The target is 2-amino-4-hydroxy-6-hydroxymethyldihydropteridine pyrophosphokinase from Bacteroidota.

Target sequence: MHLAYLLIGSNLGDKATYLKNASSYIQQQCGQIVKQSSFYETEPWGFTEQPSFLNQALCIKTDLAPTQLMHALLQIESLMGRTRTIKMGPRIIDLDILQIDQQIINTPLLQLPHPAMHLRRFALIPMVEIAPTLVHPTLNKTMTQLLTACSDETNVQKKIV

Starting minibinder, 76 residues: NEEERERDERMLEKAIELHFKSKNIYDELQRLGHKHSKSMSEEEKEALKKTIKFYAFLLDILQGISSYYVERLNEQ

The predicted pose of the binder on its target:
Amino acid sequence: MHLAYLLIGSNLGDKATYLKNASSYIQQQCGQIVKQSSFYETEPWGFTEQPSFLNQALCIKTDLAPTQLMHALLQIESLMGRTRTIKMGPRIIDLDILQIDQQIINTPLLQLPHPAMHLRRFALIPMVEIAPTLVHPTLNKTMTQLLTACSDETNVQKKIV
Amino acid sequence: NEEERERDERMLEKAIELHFKSKNIYDELQRLGHKHSKSMSEEEKEALKKTIKFYAFLLDILQGISSYYVERLNEQ
Repeated sequence: MHLAYLLIGSNLGDKATYLKNASSYIQQQCGQIVKQSSFYETEPWGFTEQPSFLNQALCIKTDLAPTQLMHALLQIESLMGRTRTIKMGPRIIDLDILQIDQQIINTPLLQLPHPAMHLRRFALIPMVEIAPTLVHPTLNKTMTQLLTACSDETNVQKKIV
Repeated sequence: NEEERERDERMLEKAIELHFKSKNIYDELQRLGHKHSKSMSEEEKEALKKTIKFYAFLLDILQGISSYYVERLNEQ
């Protein structure tokens, strides 16, 4: 039994519905959702040419090993991709693992903690909402401390609804 | 057969690896745009936008490849 912290995101179509559907699949196939953040919207660089991203952090209880969890998330992405209206078009959902307990994994297929989470406001802000005191195992800082130190200037706004 | 399944698993693993690396690059390019846009020329901005679009397209392809092999493995 592990606590896994996930970042789920979408930048196309009905983004909030896609995130809600992904959460339902995660609960069915990966583990019990024990915490979920609000939705957070991030303005991409180059505003008028790219859609905004909607992100949510989840904490799940899972019996899956890290590699098994990664594969289950890929299967959910594939399943949701079957409903795309444009074959081989833009992806509708991204499911990432940010951290699993205090595990450190550095393989070509899986890096935990996610090597860039501490650099990203769109990951840290929702993580601070659900796990402000969680310690990053290699940086030895809480999620709150990482957000305070983060130099990322990306505008990240809580999306109500 | 077992040889096809093993090949399909290897192809999926390679697609996963490439997807992970490409997504990290995509996210870093976005961050660089946000951090440095005020100091960039219009030509530099345009070059960065094109690069971001390329990685977005690459990620779409890699997810499609991953989905293709996930489906093949599920059908066996």

All structures and binding effects described here are computed predictions, not measurements.

Trial 1 makes the mutation A56→S in the binder's second helix, and the result is predicted to bind better than the starting design. The alanine only grazes target R91, whereas the serine forms a hydrogen bond to it. That bond uses the serine's backbone, so the new hydroxyl may help indirectly, perhaps by adjusting how the helix sits against the arginine. The gain comes despite the loss of a salt bridge between binder K53 and target E49. S56 becomes part of the working design.

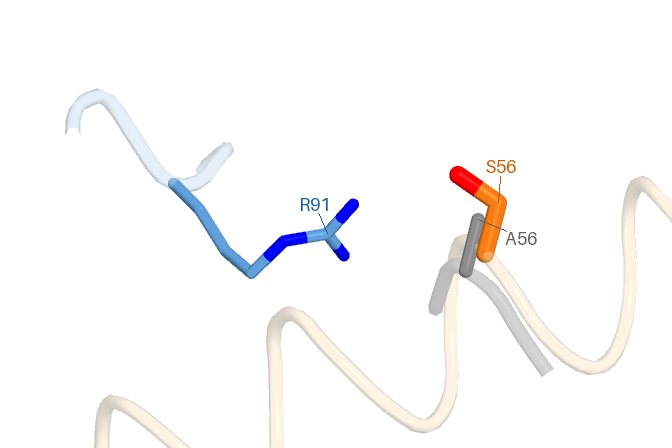
A56→S beside target R91, with the old side chain in gray, the new one in orange and the target in blue. Throughout, dashed lines are the polar contacts of just the one model drawn; the description keeps to bonds found in a majority of the models.

Trial 2 introduces N24→I in the first helix, and the calculation favors it. The asparagine's backbone hydrogen bond to target R120 gives way to light contact between the isoleucine and target H114, P115 and R120. Isoleucine suits a helix better than asparagine does, and its hydrocarbon can lie against histidine and proline rings. Either property could contribute, though such faint contacts cannot settle the question. The mutation is kept.

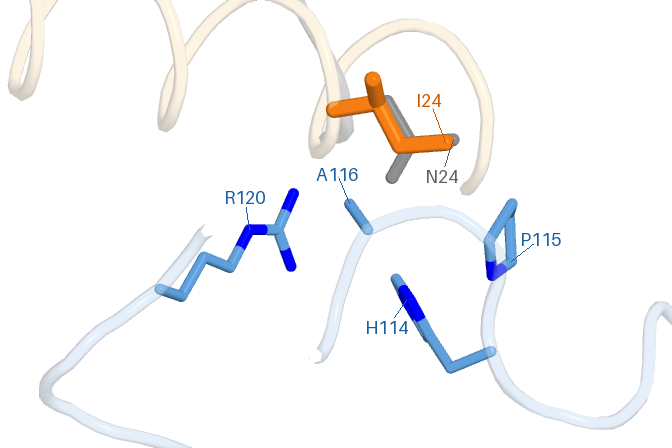
N24→I with target H114, P115, A116 and R120.

In trial 3, K45→A in the second helix is predicted to stabilize the complex. Both the lysine and the alanine rest against target W45, so the contacts offer no clear explanation. Possibly a methyl group is all the tryptophan needs here, and alanine supplies it while supporting the helix and removing a flexible, charged chain. The working design now carries S56, I24 and A45.

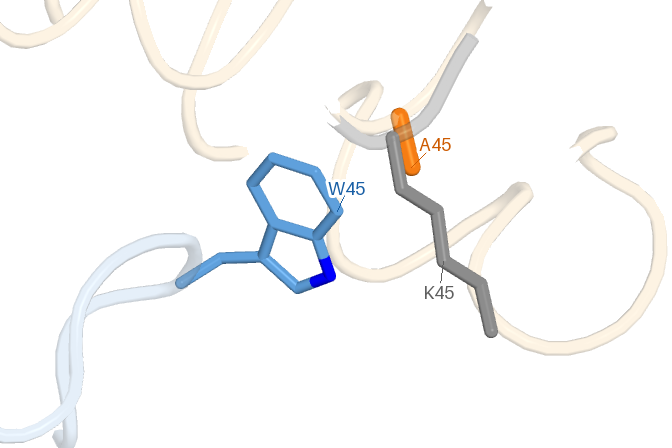
Binder mutation K45→A next to target W45.

Trial 4 tests Q63→T, farther along the second helix, and the predicted effect is strongly negative. The glutamine lies against target R91 and forms hydrogen bonds to target D94 and the backbone of I93. Threonine gives these up and touches target E77 and S78 instead. The binder also shifts on the target, losing the hydrogen bonds from binder Y26 to target Q50 and from binder Q30 to the backbone of target W45, though some new contacts form. Threonine is probably too short to reach the glutamine's partners. Q63 stays.

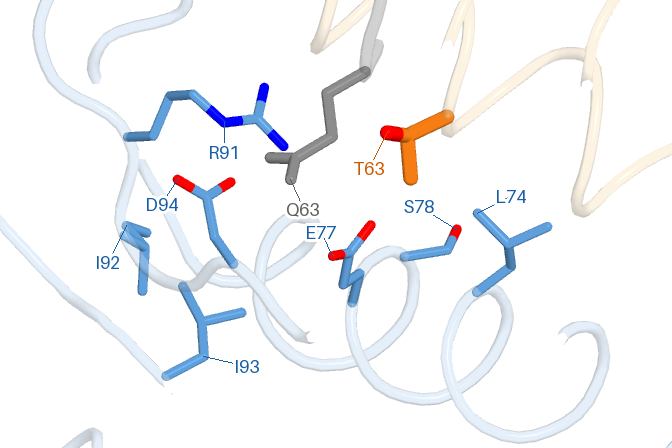
Q63→T among target E77, S78, R91, I93 and D94.

Trial 5 puts D27→F in the first helix and leaves predicted binding about the same. The aspartate sits against target R120 and F122 and forms a salt bridge with the arginine. Phenylalanine loses the bridge, keeps both neighbors and also reaches target F53. Elsewhere, salt bridges appear from binder K23 to target D94 and from binder K53 to target E49. These gains may roughly repay the lost charge pair, and the working design retains D27.

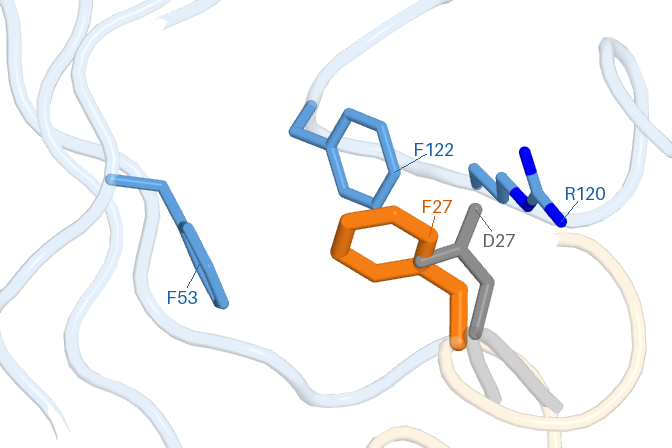
D27→F with target F53, R120 and F122.

Trial 6, E75→D near the binder's C-terminus, is strongly disfavored by the calculation. The glutamate has no lasting contact with the target, yet with aspartate the binder can no longer be placed reliably. Aspartate keeps the charge and is a poorer helix former, which might matter, but the contacts do not explain so large an effect. The mutation is dropped.

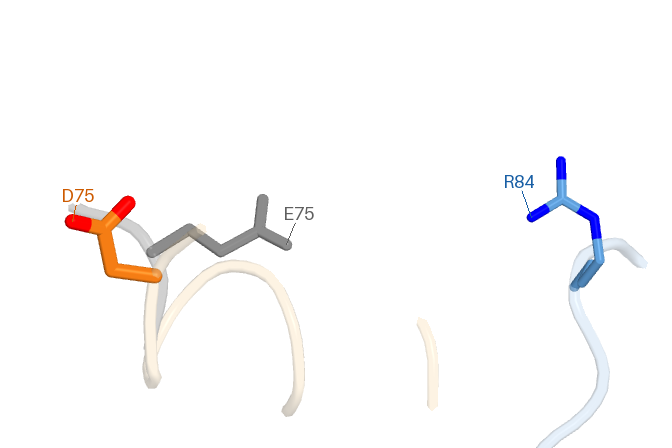
E75→D shown with target R84.

With Q63→M in trial 7, the design is predicted to bind much worse. Methionine is about as long as glutamine, but it has no amide to bond with target D94 or the I93 backbone, and it settles against target E77. Nearby, binder S56 and D60 both lose hydrogen bonds to target R91. Taken with the threonine result, this suggests that position 63 needs both reach and a polar tip. The glutamine remains in place.

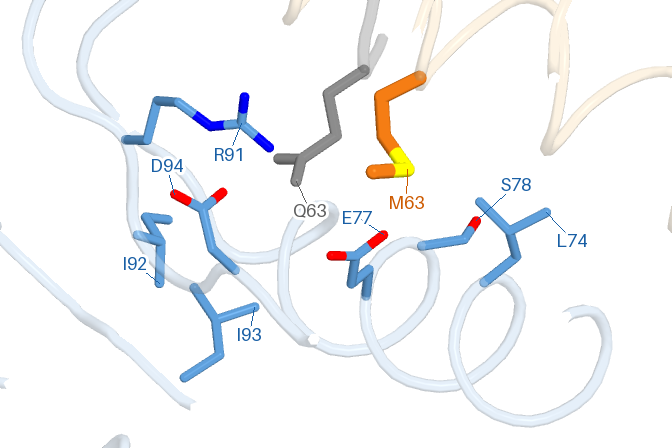
Q63→M among target E77, S78, R91, I93 and D94.

Trial 8 makes the swap L48→I in the second helix, and the predicted effect is neutral. Leucine is one of several binder side chains gathered around target W45, and isoleucine maintains that contact. The two have the same size and differ in branching, so the broad tryptophan ring seems to accept either shape here. The working design keeps L48.

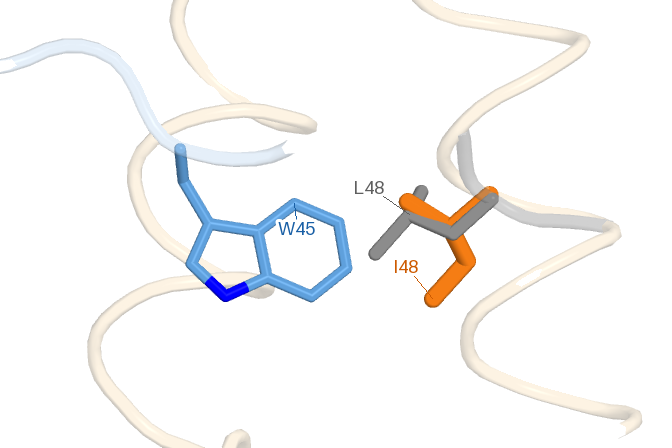
L48→I beside target W45.

In trial 9, F20→Y in the first helix is predicted to destabilize the complex. The phenylalanine nestles against target Q111, H114 and P115. Tyrosine preserves those contacts and adds a hydrogen bond to the Q111 backbone, but binder I16 loses touch with target M70. Accommodating the hydroxyl may disturb the neighboring packing, or stripping water from it may cost more than the new bond returns. F20 is retained.

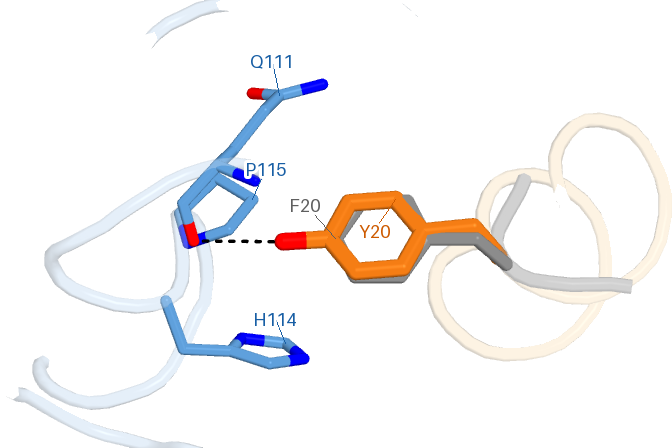
F20→Y with target Q111, H114 and P115.

Trial 10 brings G33→I to the far end of the first helix, and the calculation disfavors it heavily. The glycine's backbone forms a hydrogen bond to target W45, while the isoleucine variant has no dependable bound arrangement. A plausible reading is that the absence of a side chain lets the tryptophan approach the helix closely, and a bulky, branched residue gets in its way. The glycine stays.

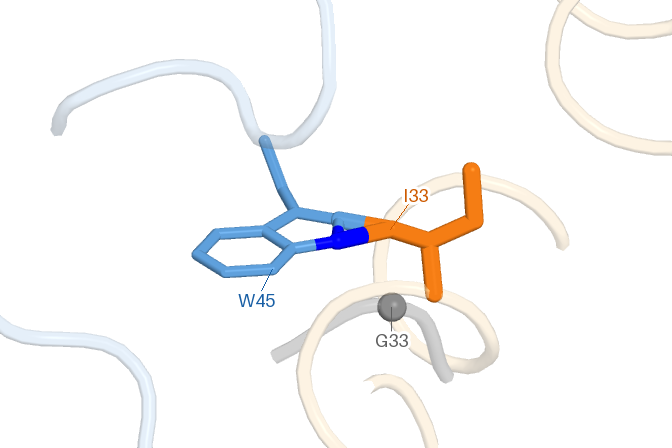
G33→I next to target W45.

Trial 11 tries I24→R, and the predicted effect is large and negative. In the working design, the isoleucine rests against target H114. Arginine loses that contact and only brushes target R120, while binder Y26 loses its hydrogen bond to target Q50 and binder V70 parts from target S78. Placing a positive charge near another arginine is a likely cost, on top of the lost nonpolar contact. I24 is carried forward.

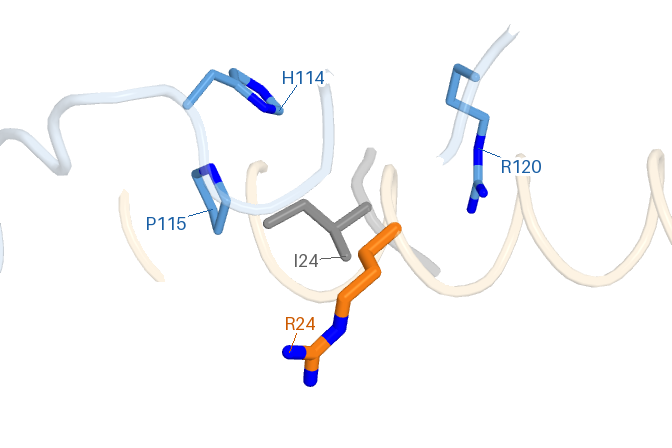
I24→R with target H114, P115 and R120.

The mutation in trial 12 is E75→Y, and this variant is predicted to bind worse. Neither glutamate nor tyrosine holds a consistent contact with the target, so the interface gives no direct reason. Glutamate favors helices more than tyrosine or aspartate does, and it may steady the end of the second helix, but that is conjecture. The working design is unchanged.

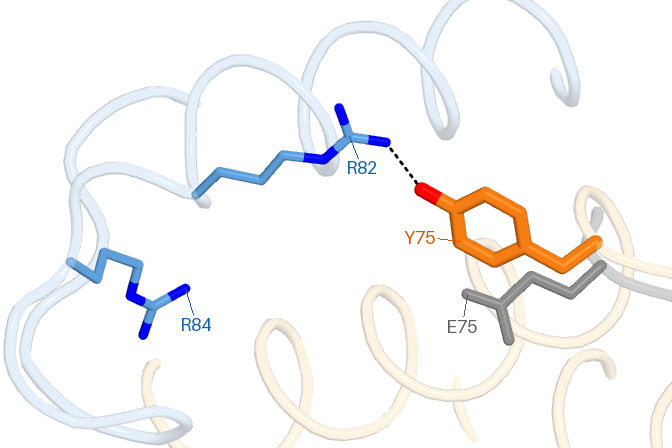
E75→Y shown with target R82 and R84.

Trial 13 substitutes F20→M, which the calculation disfavors. Methionine is hydrophobic too, but it does not maintain the ring's contacts with target Q111, H114 and P115, and it finds no stable alternative. A slim, flexible chain apparently covers this patch less well than a flat, rigid ring. The phenylalanine is kept.

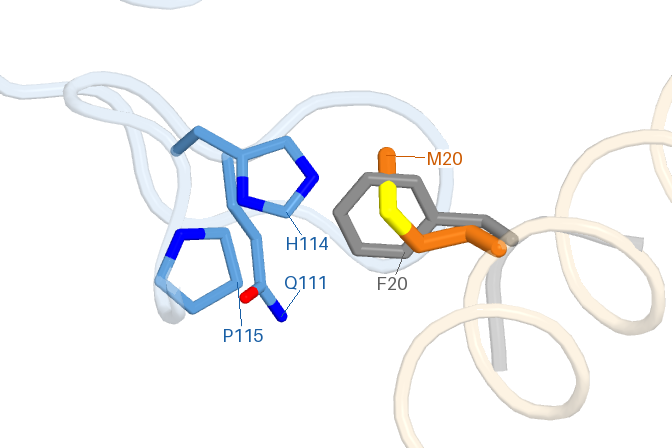
F20→M with target Q111, H114 and P115.

For trial 14, K49→R in the second helix makes no appreciable difference to predicted binding. Arginine lies along target W45 and G46 just as lysine does, although the distant contact between binder I16 and target M70 disappears. Both residues offer a long stalk with a positive tip, which may be why they are interchangeable here. K49 remains.

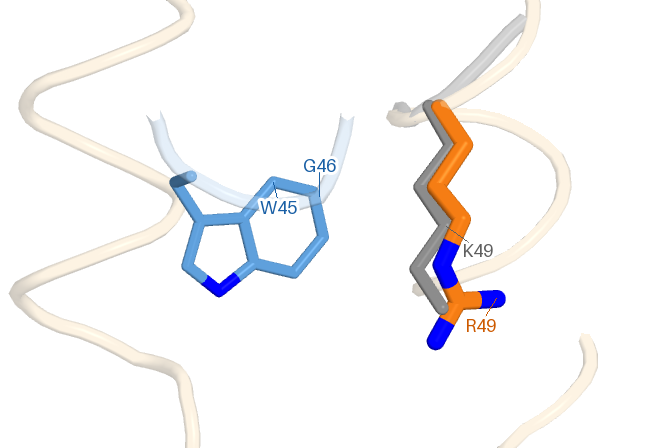
K49→R beside target W45 and G46.

In trial 15, F20→S is predicted to destabilize the complex severely. The small, polar serine has no persistent contact with the target, giving up the ring's packing against target Q111, H114 and P115. The penalty is greater than with tyrosine or methionine, consistent with a need for nonpolar bulk that phenylalanine meets best among the residues tried. The mutation is discarded.

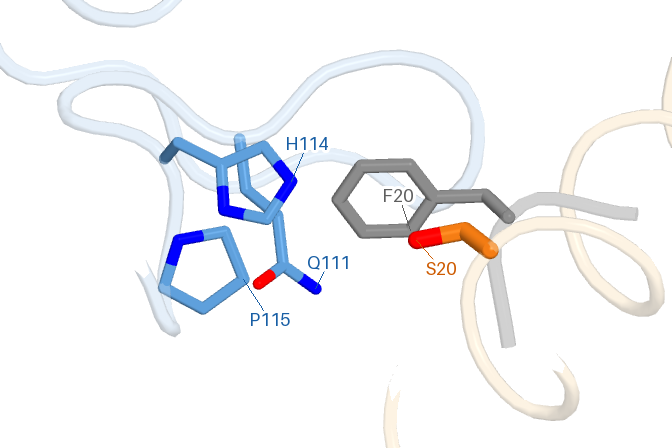
F20→S with target Q111, H114 and P115.

Trial 16 places E17→V in the first helix, and the calculation shows no clear preference. The glutamate touches target P108, and valine touches both P108 and L109. A nonpolar side chain is a reasonable match for those residues, but valine's weaker tendency to form helices may offset the added contact. The working design keeps E17.

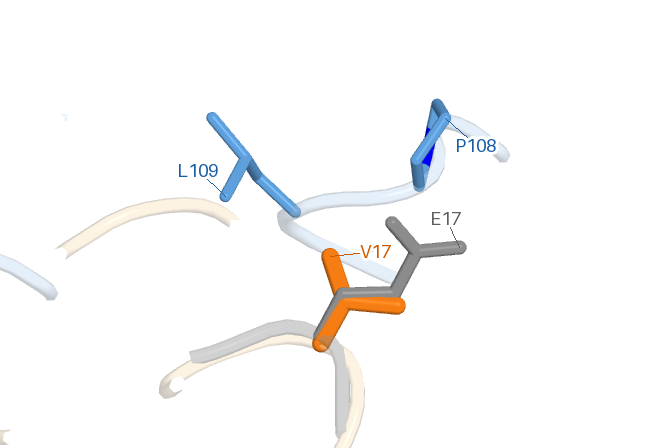
E17→V beside target P108 and L109.

The best design overall combines N24→I, K45→A and A56→S. It is predicted to bind much better than the starting design, and its interface is modelled with confidence.

Final sequence: NEEERERDERMLEKAIELHFKSKIIYDELQRLGHKHSKSMSEEEAEALKKTIKFYSFLLDILQGISSYYVERLNEQ

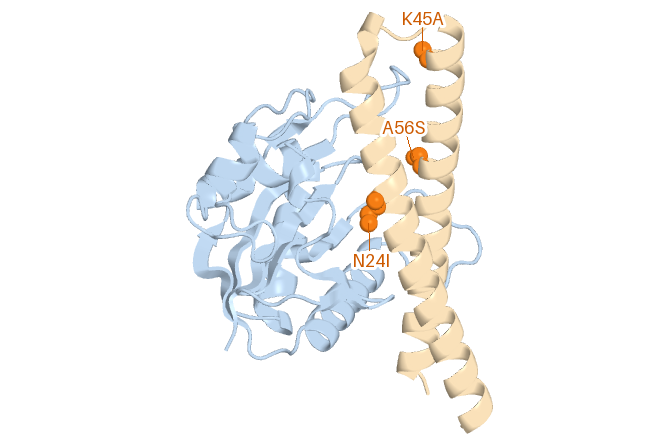
The final complex, with the target in pale blue, the binder in pale orange and the side chains changed by N24→I, K45→A and A56→S as orange spheres.

Against this target, the predictions favor a binder that surrounds target W45 without crowding it. Binder Q30, H34, M40, A45, L48, K49 and I52 enclose that residue, while G33 and S37 form hydrogen bonds to it. Alanine is preferred over lysine at binder position 45, conservative swaps are tolerated at 48 and 49, and a bulky replacement for G33 is best avoided.

At the target patch formed by Q111, H114 and P115, the calculation favors a plain aromatic ring at binder position 20 and a nonpolar isoleucine at 24. Tyrosine, methionine and especially serine fall short at 20, and arginine at 24, close to target R120, is strongly disfavored. Binder position 27 is more permissive, accepting either an acid that pairs with R120 or an aromatic ring that packs beside it.

Around target R91, I93, D94 and D96, the favored chemistry is polar. Binder Q63 supplies a long side chain with an amide tip, which neither threonine nor methionine can replace, and serine is preferred over alanine at 56. Binder D60 and K23 form modelled salt bridges to target R91 and D96 respectively, though neither is tested by mutation. The predictions also favor leaving binder E75 as glutamate, so a residue without a steady target contact should not be assumed free to change.